# Editing a minibinder against a Planctomycetota transposase-like protein

The target was a transposase IS200-like domain-containing protein from Planctomycetota.

Target sequence: MRLQDDPIAFFLTWTCYGTWMPGDDRGWTKWHCGDQVPQPRLADWCRDKMVDSAVLLLPEQRTMIESVVREHCEKRCWCLHAVNCRTNHCHVVVTAPNYDGEQVRDQLKSWGKRRMKERERQLGVAEECVRDRWWTRKGSVRYLFDEDSLSAATTYASEAQDVGGSSANSL

Starting minibinder: SRREFLEMLSEFDEEQRERLLELLERLDPDARERFERFFMENARQFGGVSELMKQDIFDSMYNFLEDLVEDLERQ

Backbone model:
């Protein structure tokens, strides 16, 4: 039995700013037991309290975020097992020896935000209108200690988030 | 009811429950009740899903709520 030495990989998740994942009628989960029940009044209340509008990623923005993750992992010599960016969140499974999972997540988020801001500038958005809040402040890190958990996380990241109404919301 | 909400939370480990309850206490009572109702009404969706999916949903809800609470406290 391997005990708690260093993890062999991290399962990282972060979400776009202001998206209400379970209460959003875009459908986070897809299985035959049912989708999450939307709460549009709660979602409206949350939006009223937010400091900026919610971020929904266009297909090309999702591709750019995935490219940022691949490029950064390549530069750092981190082994990227999976990356999957959807309309309102991103999953990454990565091996990064000698780094904390929070450091890895935060670097990837930071480079993703930088790329999105650069894209807005290239599209002619005035500097005072370039969006600053792209992600929630943190996210999650799960530590993976064996090959079975690594395989499960890699499969989950690669498959589980493409279902439901996400294509309708991508426009 | 709050009793039903606490029973729903028994499906999560003690650390997750404590973190969520502590976060909810930072909301005013009306907002807290709305989120508790939301969680209870959606708890039926956790049946039949993998542990990874259940944890991913919890983390996503928690991270959104934490971000919202921090924004509210800065206002």
């Amino acid at each position: 039995m391997r005990l708690q030495d260093d993890p062999i990989a991290f399962f990282l998740t972060w979400t776009c700013y202001g998206t209400w994942m379970p209460g959003d009628d875009r459908g986070w989960t897809k299985w035959h037991c049912g989708d999450q029940v939307p709460q549009p009044r709660l979602a409206d209340w949350c939006r009223d309290k937010m400091v900026d509008s919610a971020v929904l990623l266009l297909p090309e923005q999702r591709t750019m975020i995935e490219s940022v993750v691949r490029e950064h992992c390549e530069k750092r010599c981190w082994c990227l097992h999976a990356v999957n960016c959807r309309t309102n969140h991103c999953h990454v499974v990565v091996t990064a020896p000698n780094y904390d999972g929070e450091q890895v997540r935060d670097q990837l988020k930071s480079w993703g935000k930088r790329r999105m801001k650069e894209r807005e500038r290239q599209l002619g958005v005035a500097e005072e209108c370039v969006r600053d809040r792209w992600w929630t402040r943190k996210g999650s890190v799960r530590y993976l200690f064996d090959e079975d958990s690594l395989s499960a996380a890699t499969t989950y990241a690669s498959e589980a988030q493409d279902v439901g109404g996400s294509s309708a919301n991508s426009l | 009811s709050r009793r039903e909400f606490l029973e729903m939370l028994s499906e999560f480990d003690e650390e997750q429950r404590e973190r969520l309850l502590e976060l909810l206490e930072r909301l005013d009572p009306d907002a807290r009740e709305r989120f508790e109702r939301f969680f209870m009404e959606n708890a039926r969706q956790f049946g039949g899903v993998s542990e990874l999916m259940k944890q991913d949903i919890f983390d996503s809800m928690y991270n959104f709520l934490e971000d919202l609470v921090e924004d509210l406290e800065r206002q």

Every structure and binding outcome here was predicted by computation, and nothing was measured.

## 1. Q55E+D59S+D71E

This step was predicted to weaken binding, so the starting design remained the running best. In the binder's fourth helix, E55 gained a salt bridge to target R142, while S59 gave one up. The longer E71 reached target Y17 and V51 and kept R133, but lost its bridge to R137. The pose also shifted, making the cost hard to assign.

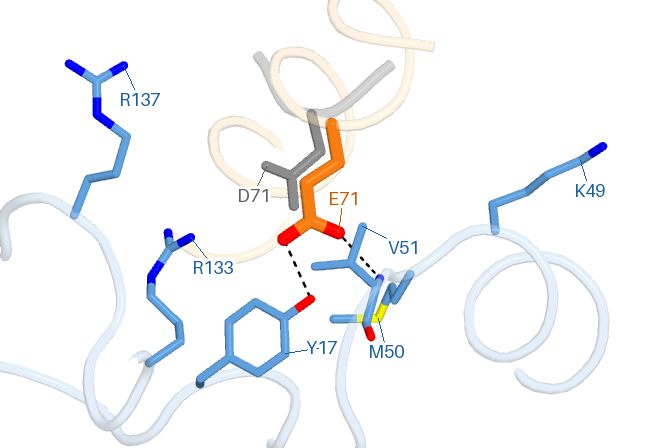
D71E is shown near target Y17, V51, R133 and R137, with the old side chain gray, the new one orange and target residues blue. These views use one predicted model apiece and draw its polar contacts as dashes; the description keeps to bonds found in a majority of the models.

## 2. L52M+S60M

Predicted binding improved, and this design became the running best. Both edits lay in helix 4. Binder S60 had only grazed target T15, whereas methionine packed against T13, T15 and H89, plausibly filling space that serine left empty. Binder M52 kept target A152 and Y156 and exchanged F11 for A153. Neither edit was tested alone.

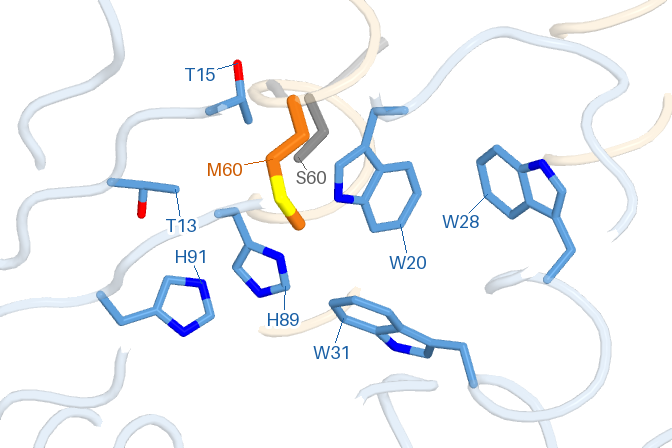
S60M is shown with target T13, T15, W20 and H89.

## 3. E14L+L27G

The pair was predicted to be deleterious and was dropped. Binder L14, in helix 2, merely brushed target P40, R41 and L42, and glycine removed a loop leucine's faint contact with target W45. The binder moved, and its third helix lost packing on target L42 and W45. Glycine may have loosened the loop that positions this helix.

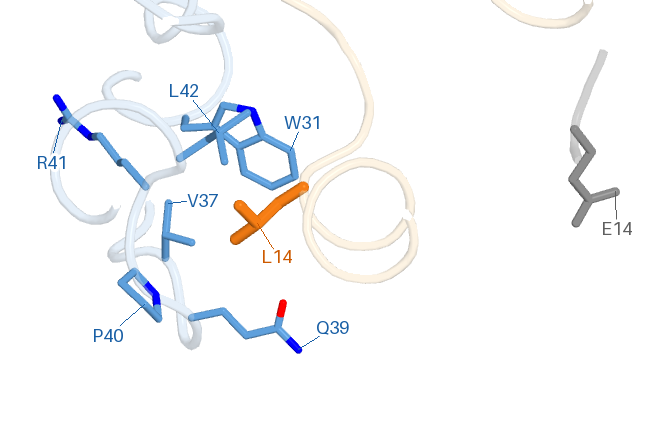
E14L is shown near target P40, R41 and L42, with the old binder overlaid on the new pose.

## 4. S10D+N63F+L68F

This design was expected to be a stronger binder and became the running best, retaining L52M+S60M. In helix 4, F63 traded asparagine's hydrogen bond to the target G139 backbone for broader packing across K138, G139 and S140. Binder L68 had scarcely reached target W45, C46 and K49, while F68 packed against these and M50. Binder D10 made no lasting contact. The larger nonpolar surfaces probably helped, though their separate contributions were unresolved.

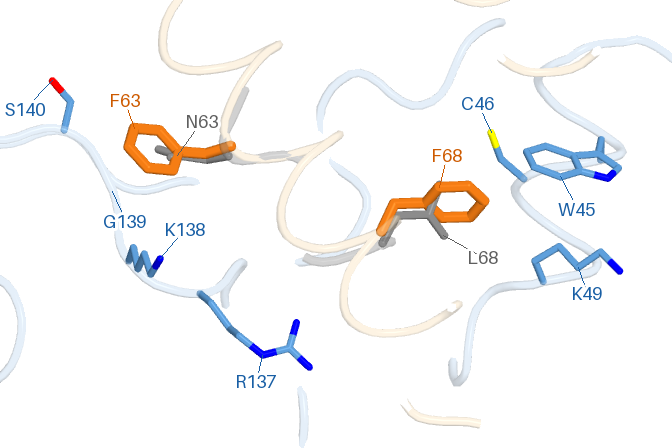
N63F+L68F is shown with target W45, C46, K49 and K138 through S140.

## 5. D13F+M61L

Predicted binding was greatly reduced, and neither edit was kept. Binder M61, in helix 4, had rested against target W20 and W28, but leucine reached only W20. Binder D56 also lost its hydrogen bond to target T13. Loop position 13 of the binder stayed clear of the target, so any harm from replacing its aspartate was presumably indirect.

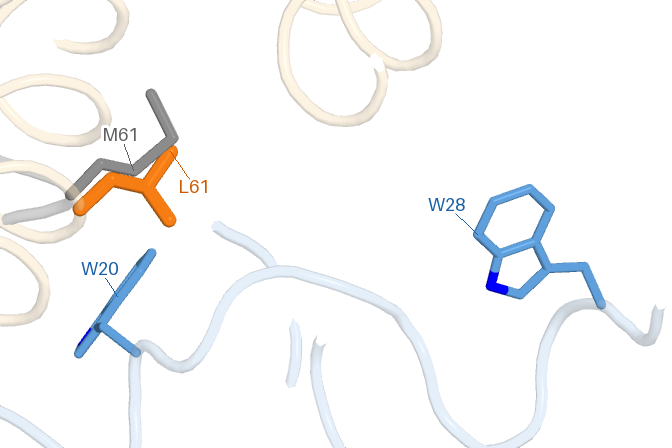
M61L is shown beside target W20 and W28.

## 6. L9M+M53L

This variant was predicted to bind more weakly than the running best and was discarded. Binder position 9, in helix 1, stayed off the interface, and L53, in helix 4, packed on target Y156 as methionine had. Binder M61 slipped off target W20, but the contacts at the edited positions did not explain the result.

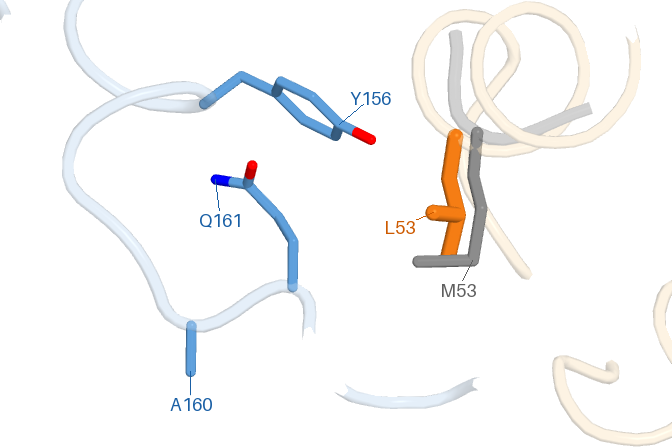
M53L is shown with target Y156, A160 and Q161.

## 7. E14L+E22D+M53L

These edits were expected to give a weaker binder and were not retained. Neither edit in helix 2 made a stable target contact. This time binder L53 left target Y156 for H32, and the binder's hydrogen bond from D56 to target T13 disappeared. Branched leucine may have fitted less comfortably than flexible methionine.

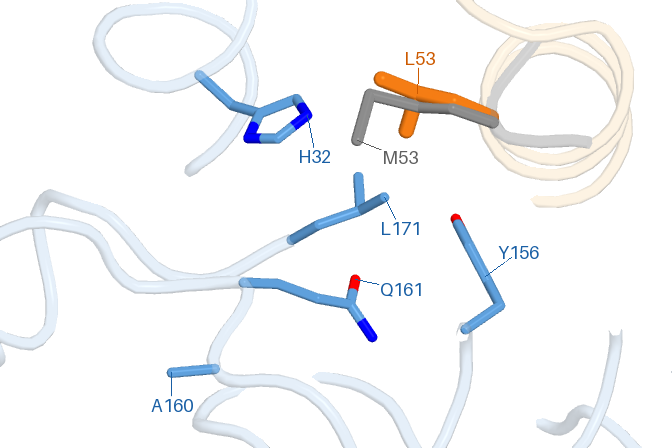
M53L is shown with target H32, Y156 and Q161.

## 8. L6I+D13F+M61L

The design was predicted to bind far more weakly and was set aside. Binder positions 6 and 13 remained away from the target. Unlike in step 5, binder L61 kept both target W20 and W28, so losing W28 could not explain both outcomes. In both steps, binder D56 lost target T13 and binder F63 lost target K138. D13F and M61L were never separated, so either could have been responsible.

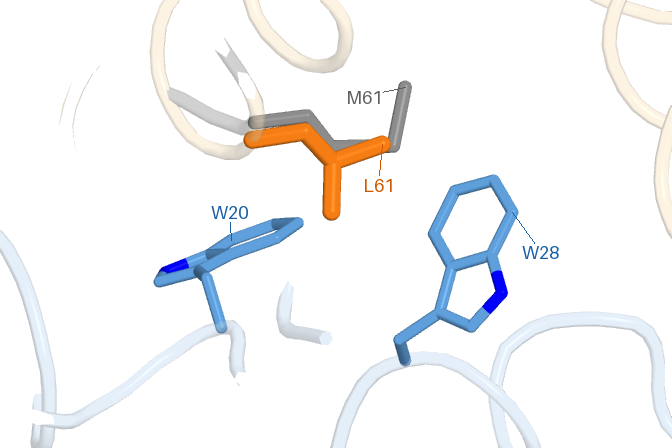
M61L is shown with target W20 and W28.

## 9. E14L+M53L+Q55E

Predicted binding was reduced, leaving the running best in place. Binder E55 added a salt bridge to target R142, but L53 only skimmed target Y156, Q161 and V163, and L14 had no steady partner. Binder D56 and M60 both lost target T13. As in step 1, the new charge pair did not bring a net gain.

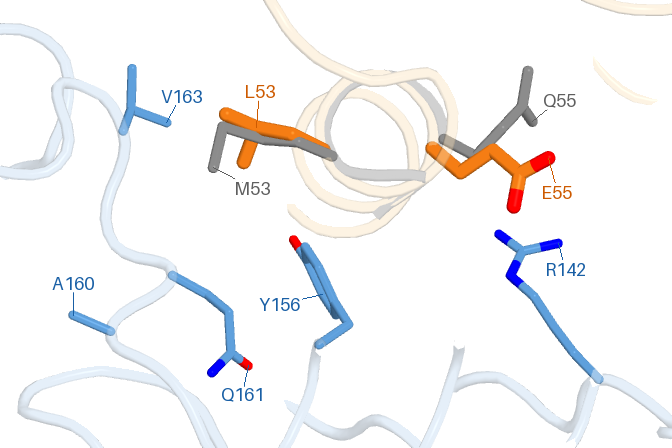
M53L+Q55E is shown with target R142, Y156, Q161 and V163.

## 10. L6I+L27G

This step was predicted to be strongly deleterious and was not carried forward. Neither binder position had a lasting target contact, yet the pose changed. Binder F5 moved onto target P22, L42 and W45, while helix 3 lost L42 and W45. The resemblance to step 3 suggested that L27 supported the binder's own shape, although L27G was never tested alone.

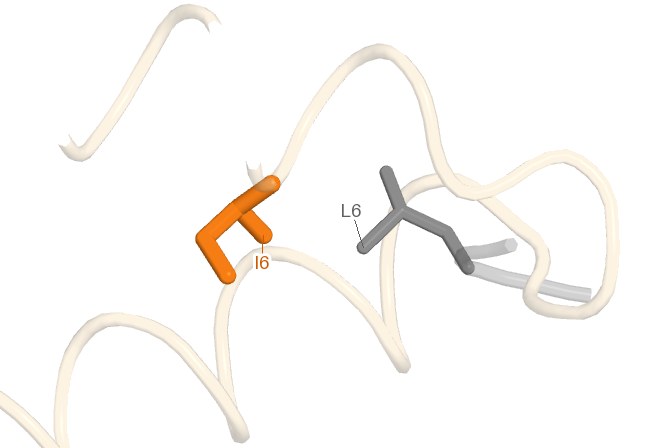
L6I is shown with the old binder overlaid on the new pose and no target residue near enough to draw.

## 11. F38A+D67E

A weaker binder was expected from this pair, and it was dropped. In helix 3, A38 kept target P22 and exchanged L42 for W28. In helix 4, E67 preserved the salt bridges to target R133 and R137 but lost packing and a backbone hydrogen bond with R137. The shorter aspartate may have held the helix closer to that loop.

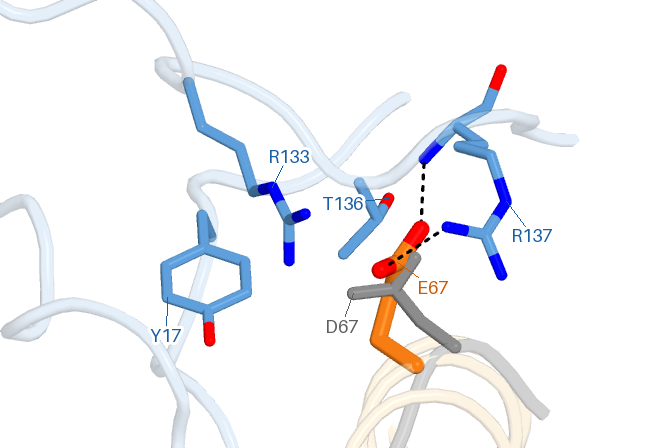
D67E is shown with target R133, T136 and R137.

## 12. N42F+F64Y+R74I

The variant was predicted to bind more weakly, so the running best stood. Binder F42, in helix 3, lost asparagine's contact with target W28. Binder F64, in helix 4, had lain along target G18 through P22. In a shifted pose, tyrosine kept only W20 and M21 of that stretch, while reaching T15 and hydrogen bonding to the N88 backbone. Binder I74 removed a positive charge near target R137, but any relief was evidently outweighed.

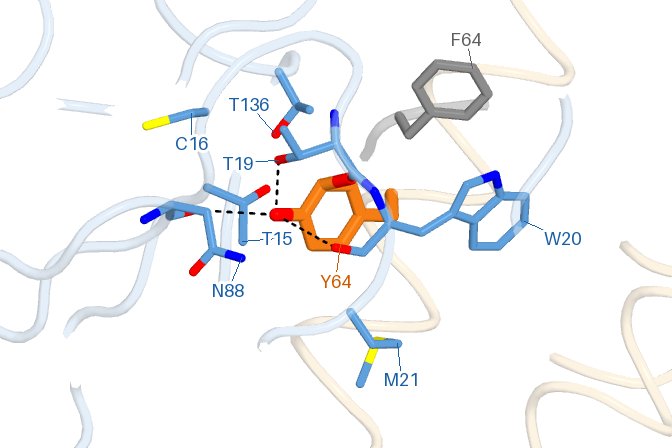
F64Y is shown with target T15, W20, M21 and N88.

## 13. N42R+F68Y

Predicted binding was reduced, and both edits were discarded. The binder shifted, with R42 leaving target W28 and Y68 abandoning target W45, C46, K49 and M50 to graze D24 and R26. Helix 3 also lost target L42 and W45. A hydroxyl may have suited the largely nonpolar site poorly, though the arginine could also have caused the move.

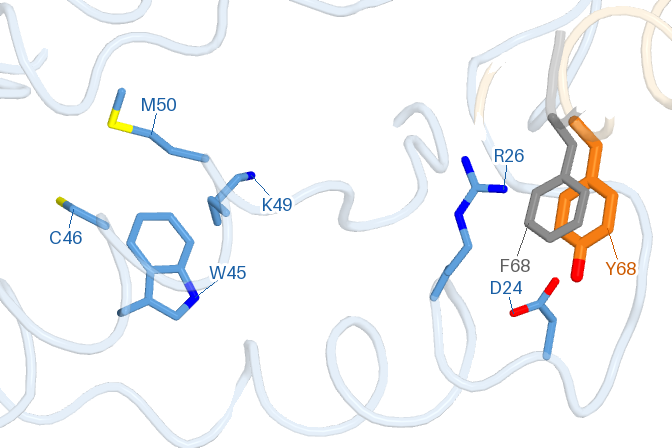
F68Y is shown with target D24, R26, W45, C46, K49 and M50.

## 14. F38L+F63L+F64Y

This combination was predicted to be deleterious and was not kept. Binder L38 preserved packing on target P22 and L42, but L63 covered only target G139, and Y64 only target W20. Both tyrosine variants at position 64 thus covered less of the target loop, suggesting that it accommodated an unsubstituted ring better.

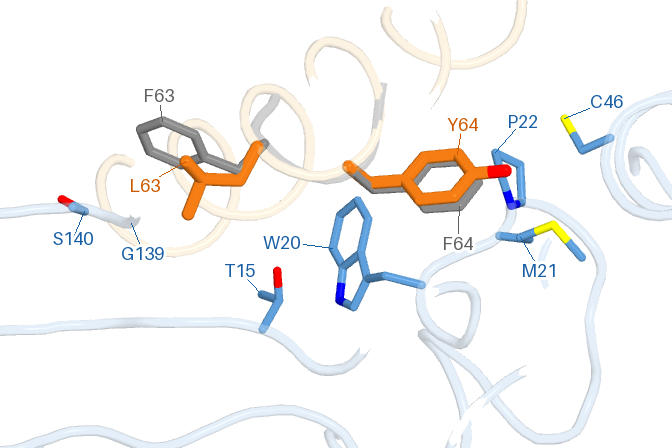
F63L+F64Y is shown with target W20, M21, P22, G139 and S140.

## 15. Q45N+M52W+I57L

Predicted binding was essentially unchanged, and the running best was retained. Binder W52 packed on target F11, A152, A153 and Y156, as methionine had, and binder L57 kept target W28. In helix 3, N45 replaced a faint contact with target H32 by a hydrogen bond to Q36. Positions 52 and 57 appeared to tolerate different nonpolar shapes.

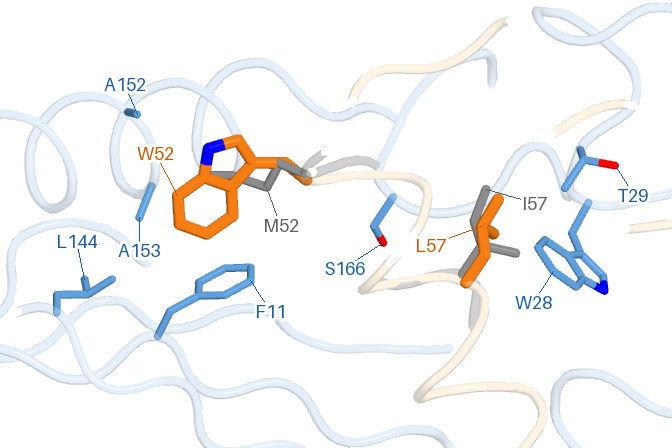
M52W+I57L is shown with target F11, W28, A152 and A153.

## 16. F38S+F63Y+E66D

This step was predicted to be about neutral and was not adopted. Binder Y63 kept the packing across target K138, G139 and S140, and D66 kept the salt bridge to K138. Binder S38 held target P22 but lost L42. This suggested that a large residue at 38 was dispensable, and that the companion edits may have mattered more in steps 11 and 14.

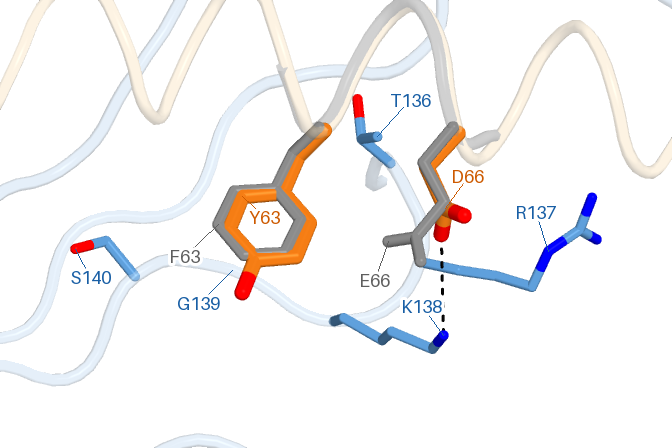
F63Y+E66D is shown with target R137, K138, G139 and S140.

## The best design

The design from step 4 was the best overall, carrying S10D+L52M+S60M+N63F+L68F. It was predicted to bind much more tightly than the start, with a confidently modelled interface.

Final sequence: SRREFLEMLDEFDEEQRERLLELLERLDPDARERFERFFMENARQFGGVSEMMKQDIFDMMYFFLEDFVEDLERQ

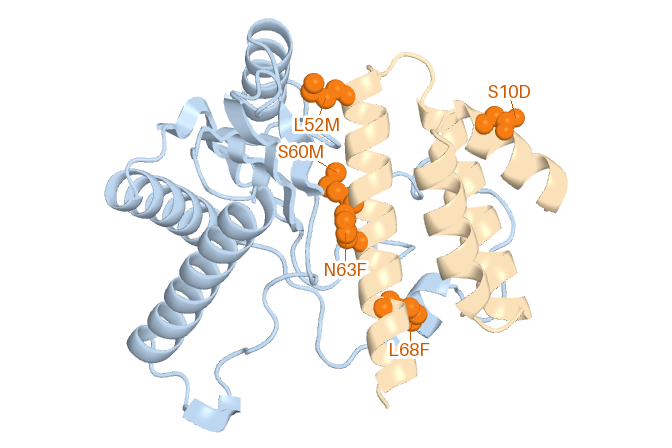
The final complex is shown with the target pale blue, the binder pale orange and the changed side chains as orange spheres.

## What this target wants from a binder

The predictions favored an interface carried mainly by helix 4, with ample nonpolar side chains. Methionine suited binder position 60 against target T13, T15 and H89, and methionine or tryptophan suited 52 near A152 and Y156. Binder position 63 favored an aromatic ring over target K138 through S140. Phenylalanine was favored at 64, along target G18 through P22, and at 68, against W45, C46, K49 and M50. Helix 3 added packing on target L42 and W45.

Acidic residues supplied the polar contacts. Binder D56, which was never edited, hydrogen bonded to target T13, H91 and Y156. Binder D67 and D71 paired with target R133 and R137, and either acid at 66 paired with K138.

The predictions disfavored designs with tyrosine at binder positions 64 or 68, leucine at 53, glutamate at 55, 67 or 71, glycine at 27, and especially D13F+M61L. Because every step combined edits, these cautions remain inferences about the individual positions.